How do you grip a surface where charged side chains and exposed backbone are mixed with small nonpolar patches? That was the problem at this site on a bacterial rhodanese domain protein, spread over a helix end and neighbouring loops. Covering such a surface displaces water, so the polar groups that get buried need new partners.

Target sequence: MDHSPGFLKIVNEAQPRVKEITIEQARERLAKNPKAVLIDVREDSEWQKGHAAEAMHLGKGILERDIEKAIPDQNTELIMYCGGGFRSIMSADNAQKMGYKNVYSLAGGYKAMLQGQWPMKT

The starting design, a 91-residue helical minibinder: SKKEKEREKLIKKIVKASKKLMKEEDKLLKEKGIGLKELKKKIKKLMEKREKIADMIIKLPPEPDQIFVIFRSFLKEMAKREEKLEEKAKQ

Computed backbone of the complex, before any changes:
Amino acid sequence: MDHSPGFLKIVNEAQPRVKEITIEQARERLAKNPKAVLIDVREDSEWQKGHAAEAMHLGKGILERDIEKAIPDQNTELIMYCGGGFRSIMSADNAQKMGYKNVYSLAGGYKAMLQGQWPMKT
Amino acid sequence: SKKEKEREKLIKKIVKASKKLMKEEDKLLKEKGIGLKELKKKIKKLMEKREKIADMIIKLPPEPDQIFVIFRSFLKEMAKREEKLEEKAKQ
Repeated sequence: MDHSPGFLKIVNEAQPRVKEITIEQARERLAKNPKAVLIDVREDSEWQKGHAAEAMHLGKGILERDIEKAIPDQNTELIMYCGGGFRSIMSADNAQKMGYKNVYSLAGGYKAMLQGQWPMKT
Repeated sequence: SKKEKEREKLIKKIVKASKKLMKEEDKLLKEKGIGLKELKKKIKKLMEKREKIADMIIKLPPEPDQIFVIFRSFLKEMAKREEKLEEKAKQ
């Protein structure tokens, strides 16, 4: 784990406000709620190298600017993932501050999805 | 193998149940003269059937193929029909 202390500090500060789920729980939620949206908050270069098959791309750097246009109904269930599950905690926290009520961060991120054989797309 | 045959049986069951449910939903969308209470009751039952299909999908082992994506698209199609039915029930 090579994350800097300052990065970990802000992740840890946000984490108690954010609901984290496993990839198994994410599969269950996506099946039970067909309107739920899987969101990849990674950078464009990461997305282009491969991403979850049904994911919408809203990079962390533009999330707050664009999410209301992309997903106007703030009751929409959102499952956010990044590479390892840290960036998406902060993205989920900010979406909640903006009024999205049903937001989850995927523990272990894209790495966990690969290990769990999640369907992928390029 | 025995595992592969069981998986194939579950996949066939999901496809059959999904097609049947969407036909039932389409029929209800076209039905005329149905009372509001009866319509709401039927919508609730259709949604319960969709949840049972989702339960079957969750029981499939995770694999890198697109089967989960395909089956979730069926669930999305059912949810769209049910949304239209709920709009009808608000009139």

All structures and effects on binding described here came from computational prediction, with no laboratory measurement. Each round mutated the best design so far, called the template, and was compared with it.

## Round 1: Arg72Ile

Arg72Ile made the modelled interface deteriorate sharply. From the binder's third helix, Arg72 had hydrogen-bonded to the backbone of target Leu30, Asn33, Pro34 and Ala36, and formed a salt bridge with target Glu54. An isoleucine side chain can do neither, which probably explains why the variant could not be placed reliably.

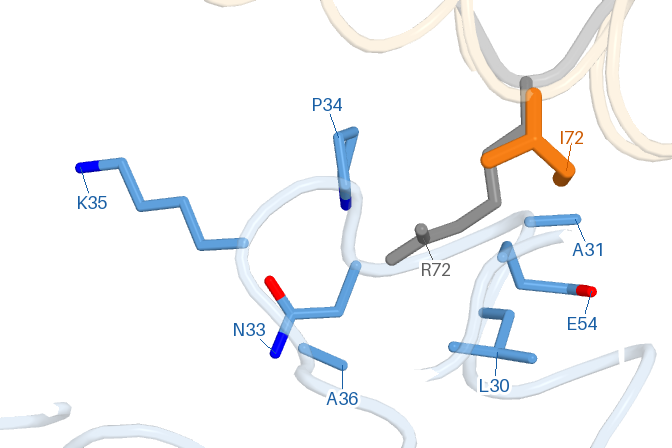
Binder Arg72Ile, with the old side chain in gray, the new one in orange and target residues, including Leu30, Pro34 and Glu54, in blue. Only one of the repeated predictions is pictured each time, with dashes for its possible hydrogen bonds; the text follows the consensus of the predictions, so the two can differ.

## Round 2: Leu60Gln, Arg72Leu, Ala79Gln

With Leu60Gln, Arg72Leu and Ala79Gln together, the modelled interface deteriorated severely, leaving no dependable binding mode. Binder Leu60, in a loop, had grazed target Arg27, while Ala79 had rested on target Pro34. Losing the arginine's polar network was the likeliest cause, although the mutations were not separated.

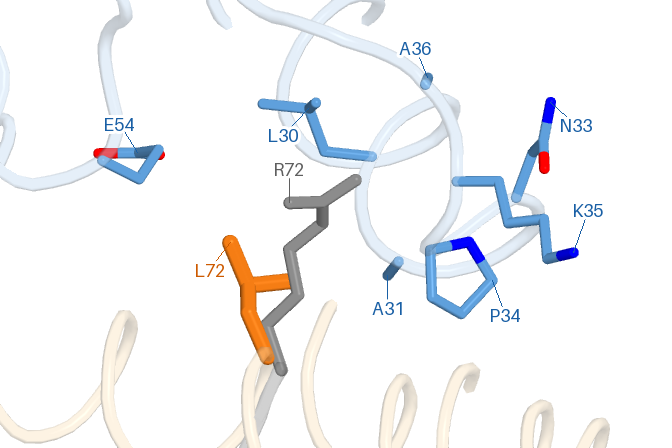
Binder Arg72Leu beside target Leu30, Asn33, Pro34, Ala36 and Glu54.

## Round 3: Pro64Ser

Pro64Ser left the modelled interface essentially unchanged and was not kept. The proline, in the loop before the third helix, had leaned against target Gln117. Serine instead made a backbone-to-backbone hydrogen bond with that residue, apparently an even trade.

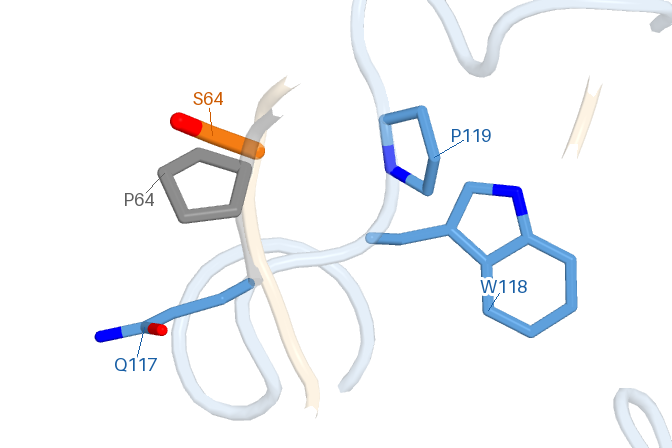
Binder Pro64Ser near target Gln117, Trp118 and Pro119.

## Round 4: Asp55Ser

After Asp55Ser, the modelled interface deteriorated. The aspartate, on the binder's second helix, had formed a salt bridge with target Lys32. Serine, shorter and neutral, hardly reached the lysine, suggesting that the charge pair had been useful in this template.

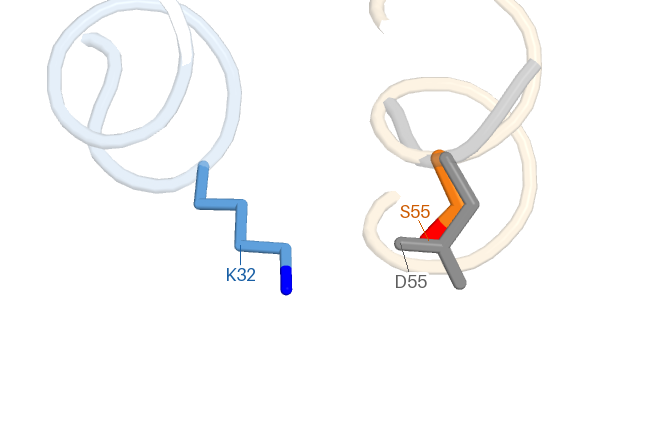
Binder Asp55Ser opposite target Lys32.

## Round 5: Lys76Phe

Lys76Phe brought a large deterioration in the modelled interface. The third-helix lysine had lain against target Pro34 and paired with Glu54. Phenylalanine touched target Pro34 and Lys35 but could form no salt bridge. Binder Arg50 and Ala79 also lost their packing against Pro34, as did Arg72 against Glu54, so the bulky ring may have disturbed the surrounding fit.

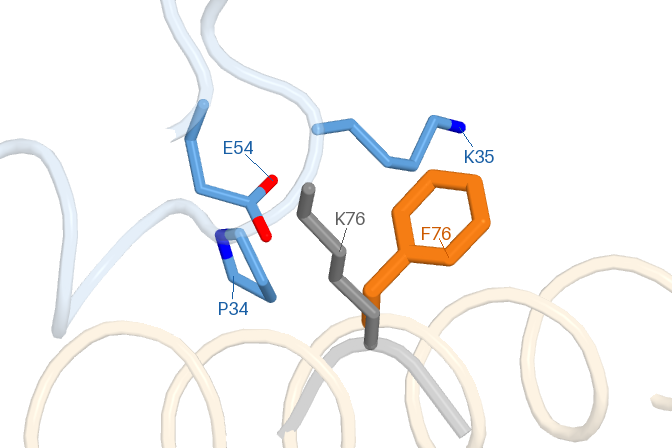
Binder Lys76Phe with target Pro34, Lys35 and Glu54.

## Round 6: Ile58Leu, Glu63Met, Arg72Lys

Ile58Leu, Glu63Met and Arg72Lys came together, and the modelled interface deteriorated greatly, with no trustworthy placement. Binder Ile58 had covered target Glu28, Ala31 and Lys32, whereas Glu63 had only brushed target Gln117 and Pro119. Lysine kept the charge at position 72 but lacked arginine's broad, flat array of hydrogen-bond donors. That was a plausible cause, though the other mutations may have contributed.

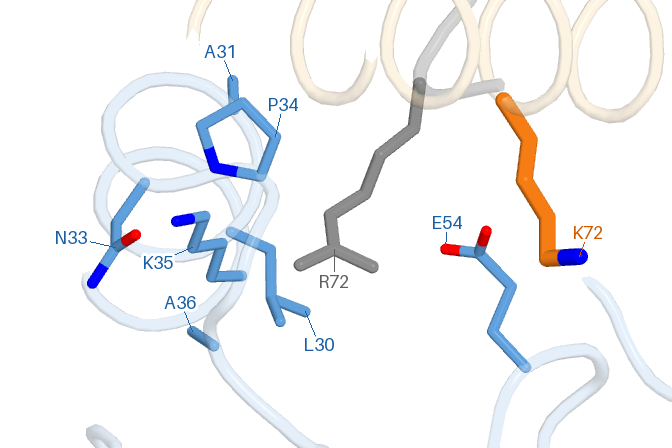
Binder Arg72Lys, overlaid on the earlier design's pose, near target Leu30, Asn33, Pro34 and Glu54.

## Round 7: Pro64Lys, Val69Pro, Lys84Glu

Pro64Lys, Val69Pro and Lys84Glu improved the modelled interface, and all three entered the template. Lys64 still lay against target Gln117, and Pro69, early in the third helix, met target Glu54 and Pro119 as valine had. Position 84 had no persistent target contact before or after, and binder Lys76 lost its salt bridge to Glu54. The contacts did not explain the gain, and no single mutation could be credited.

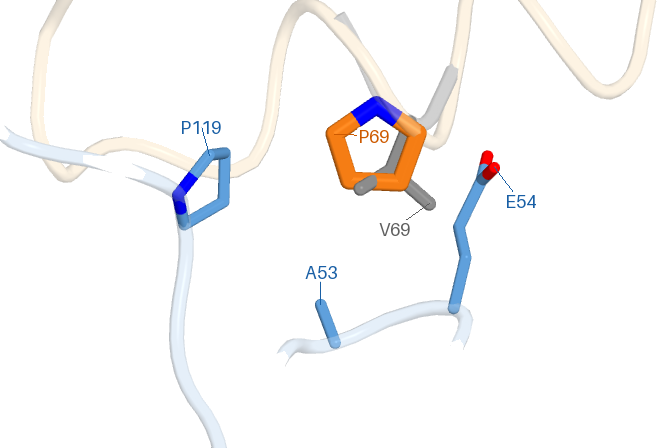
Binder Val69Pro beside target Ala53, Glu54 and Pro119.

## Round 8: Lys64Thr

On the new template, Lys64Thr caused the modelled interface to deteriorate. Threonine gave up the contact with target Gln117, and binder Gln66 lost its hydrogen bond to the backbone of target Met120. A new salt bridge between binder Asp65 and target Arg27 did not compensate. The beta-branched residue may have shifted the loop.

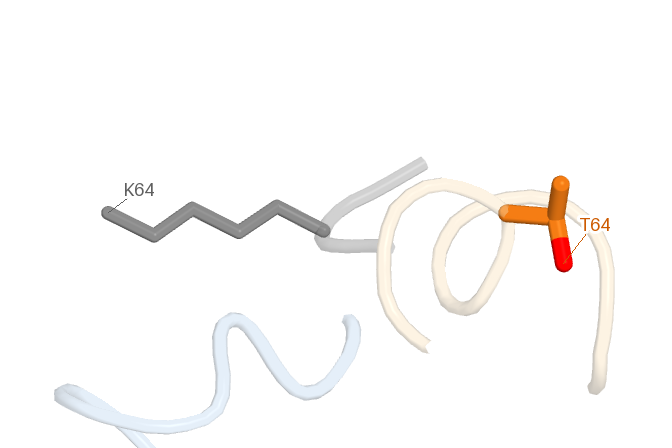
Binder Lys64Thr, with the old binder overlaid on the new pose.

## Round 9: Pro69Ile

With Pro69Ile, the modelled interface deteriorated. Isoleucine kept proline's contacts with target Glu54 and Pro119 and added Ala53, while binder Lys76 regained its salt bridge. However, binder Phe68 came away from target Leu30 and Ala31, and Arg72 stopped packing against Glu54. The larger side chain seemed to fit at its neighbours' expense.

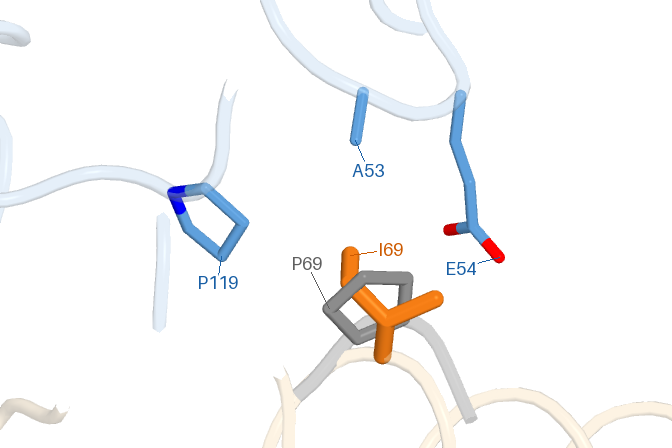
Binder Pro69Ile with target Ala53, Glu54 and Pro119.

## Round 10: Phe68Trp

Phe68Trp led to a deterioration of the modelled interface. The third-helix phenylalanine had rested on target Arg27, Leu30 and Ala31. Tryptophan reached target Pro119 and hydrogen-bonded to Glu54, but let go of Leu30. The smaller ring presumably matched the target helix more closely.

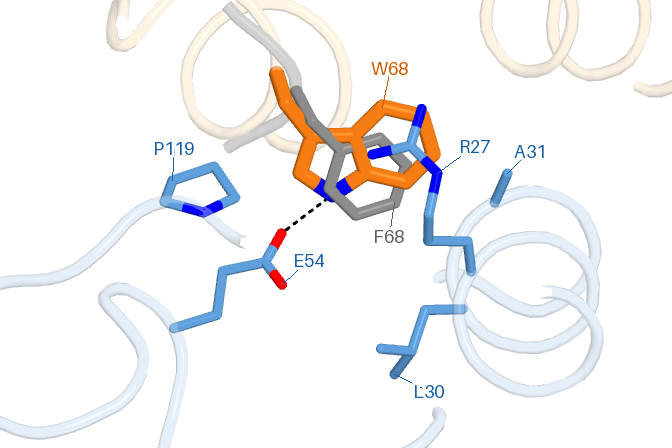
Binder Phe68Trp among target Arg27, Leu30, Ala31, Glu54 and Pro119.

## Round 11: Ile57Val

Ile57Val made no appreciable difference to the modelled interface, so the template kept isoleucine. This second-helix residue had hydrogen-bonded through its backbone to target Arg27, which valine only skimmed. Neither that bond nor the extra methylene appeared decisive.

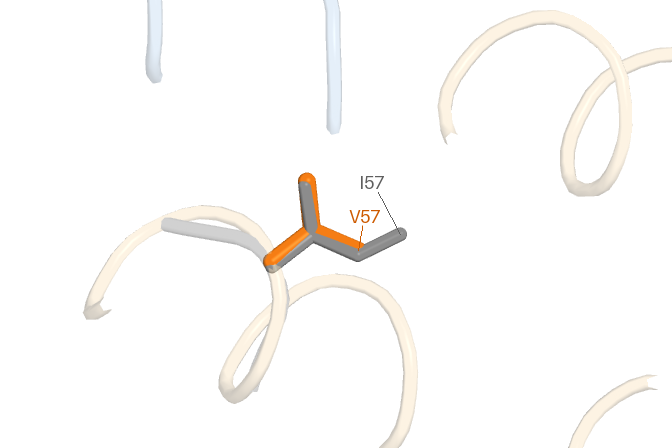
Close-up of Ile57Val in the binder.

## Round 12: Pro69Lys

Following Pro69Lys, the modelled interface deteriorated drastically, and no credible complex emerged. Proline had sat against target Glu54 and Pro119. Despite the nearby acid, a long, charged side chain was probably hard to accommodate in that space.

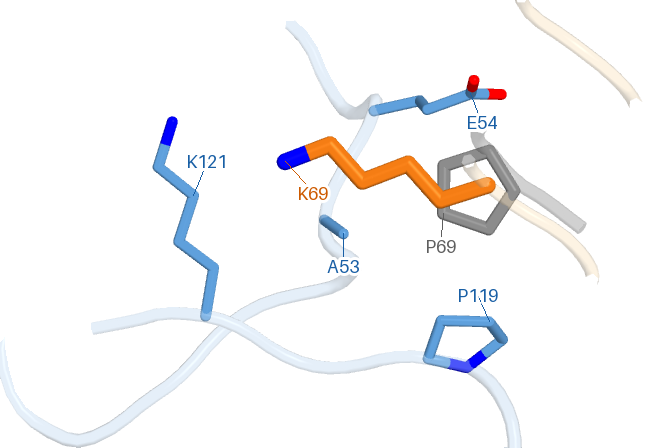
Binder Pro69Lys near target Ala53, Glu54, Pro119 and Lys121.

## Round 13: Leu60Glu, Arg72Phe, Lys76Met

Combining Leu60Glu, Arg72Phe and Lys76Met made the modelled interface deteriorate steeply and left the binder's position uncertain. In the template, the Leu60 backbone had hydrogen-bonded to target Arg27, and Lys76 had touched target Pro34. Phenylalanine's inability to replace the hydrogen bonds of Arg72 was the leading suspect, though it was not tested alone.

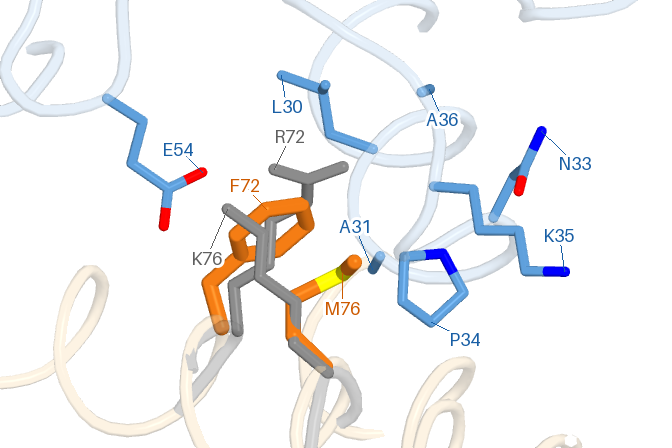
Binder Arg72Phe and Lys76Met, overlaid on the earlier design's pose, beside target Leu30, Pro34, Lys35 and Glu54.

## Round 14: Leu60Gln, Lys64Ala, Leu75Tyr

Under Leu60Gln, Lys64Ala and Leu75Tyr, the modelled interface deteriorated heavily, with no reliable arrangement of the chains. Binder Leu60 and Lys64 had engaged target Arg27 and Gln117, respectively, and Leu75 had nestled against target Ala31 and Pro34. This round alone could not apportion the damage.

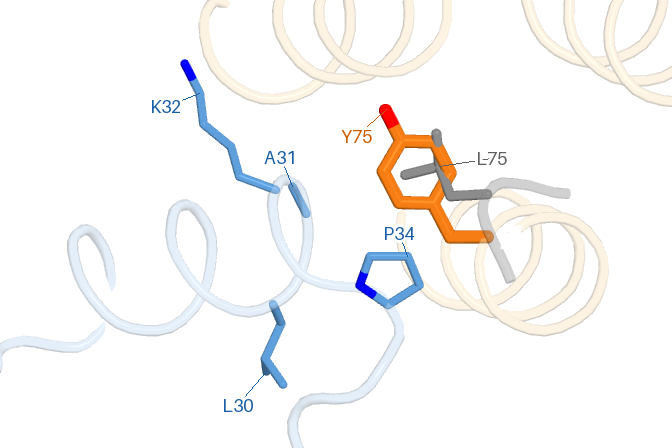
Binder Leu75Tyr with target Leu30, Ala31, Lys32 and Pro34.

## Round 15: Leu75Tyr

Leu75Tyr by itself made the modelled interface deteriorate severely, again without a convincing placement. It was therefore enough to account for the previous result. The third-helix leucine had fitted against the small nonpolar side chains of target Ala31 and Pro34, where tyrosine's longer, hydroxyl-tipped side chain probably lacked room.

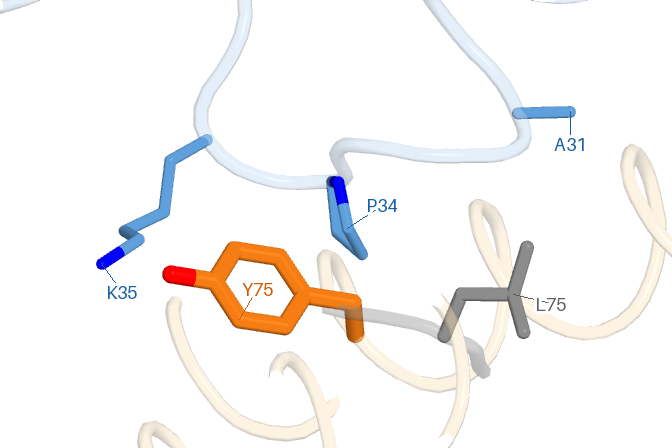
Binder Leu75Tyr beside target Ala31, Pro34 and Lys35.

## Round 16: Arg50Ser

Arg50Ser produced a major deterioration in the modelled interface. Arginine had reached from the second helix to lie against target Pro34. Serine made no lasting contact, and binder Ala54 also lost its hold on target Ala31. This arginine's value seemed to lie in its reach and packing surface.

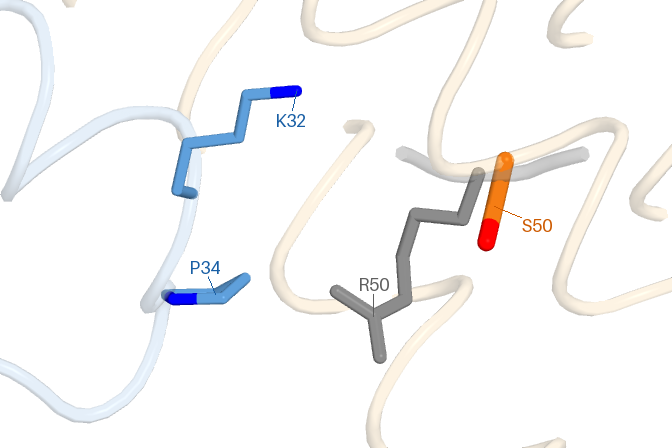
Binder Arg50Ser near target Lys32 and Pro34.

## Round 17: Leu21Ala

With Leu21Ala, the modelled interface improved, and the variant became the template. Neither residue at this first-helix position made regular contact with the target, although binder Glu83 gained packing against target Lys35. A small adjustment among the binder's helices may have been responsible, but the contacts did not establish that.

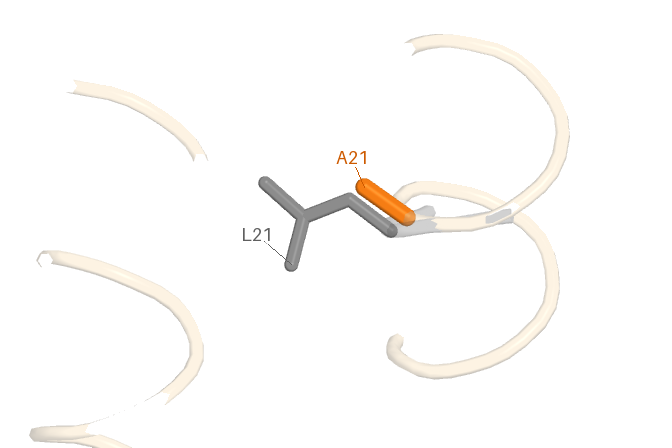
Close-up of Leu21Ala in the binder.

## Round 18: Arg72Trp

Arg72Trp caused the modelled interface to deteriorate sharply, and the binder could not be positioned with confidence. Tryptophan is bulky and neutral, with only one side-chain donor. It presumably could not link the target's backbone around Pro34 with Glu54 as arginine had.

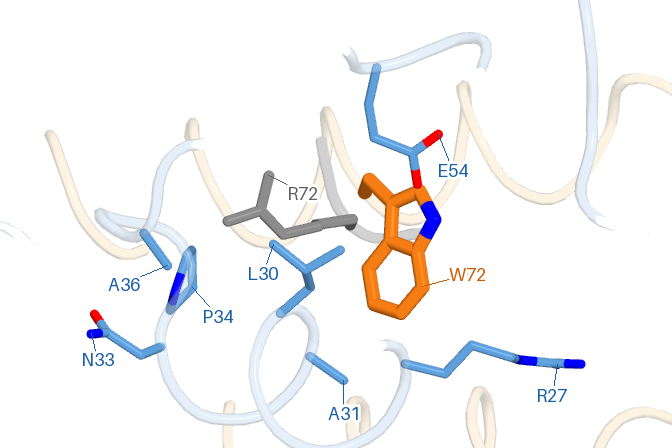
Binder Arg72Trp among target Arg27, Leu30, Asn33, Pro34, Ala36 and Glu54.

## Round 19: Glu63Ser

Glu63Ser improved the modelled interface and was kept. The loop glutamate had made glancing contact with target Gln117 and Pro119, and serine did the same while also brushing Trp118. So small a difference offered little explanation, though a short, neutral side chain may have sat more easily at this edge.

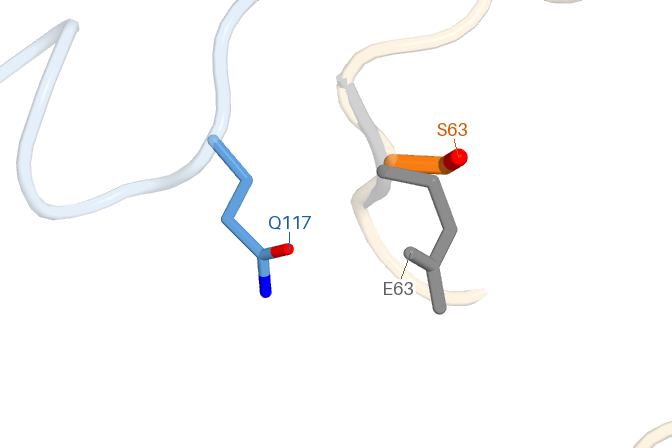
Binder Glu63Ser near target Gln117.

## What the predictions favored

The best design carried Leu21Ala, Glu63Ser, Pro64Lys, Val69Pro and Lys84Glu. Its modelled interface was greatly improved over the start and was predicted with confidence.

Final sequence: SKKEKEREKLIKKIVKASKKAMKEEDKLLKEKGIGLKELKKKIKKLMEKREKIADMIIKLPPSKDQIFPIFRSFLKEMAKREEELEEKAKQ

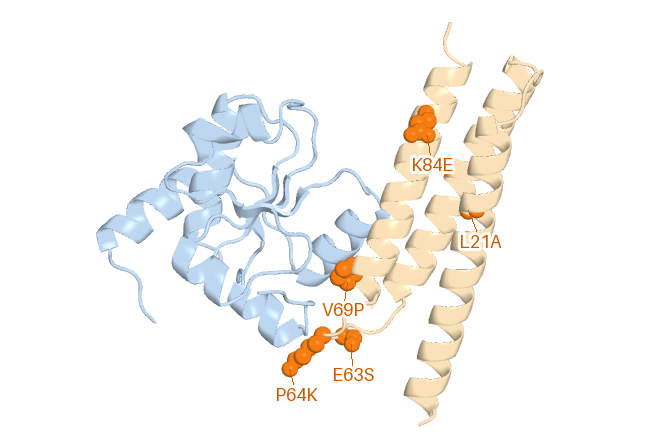
The whole final complex, with the target in pale blue, the binder in pale orange and side chains that differ from the start as orange spheres.

Above all, the predictions favored arginine at binder position 72, donating hydrogen bonds to the backbone where the target helix ends while pairing with target Glu54. Every variant that replaced it fared far worse, including one that introduced lysine alongside other mutations.

Around that anchor, they favored closely fitted packing over target Ala31 and Pro34, with leucine at binder position 75, phenylalanine at 68 and the long arginine at 50. Compact proline suited position 69, facing target Glu54 and Pro119. In the binder loop, serine was preferred to glutamate at 63, and lysine to threonine at 64. Aspartate beat serine at 55, although its salt bridge was not among the final contacts.

The changes to avoid, by these predictions, were larger rings at binder positions 68 and 75, phenylalanine at 76, longer side chains at 69 and a short one at 50. New contacts did not help when they came at the cost of the existing fit against the target's helix end and loop.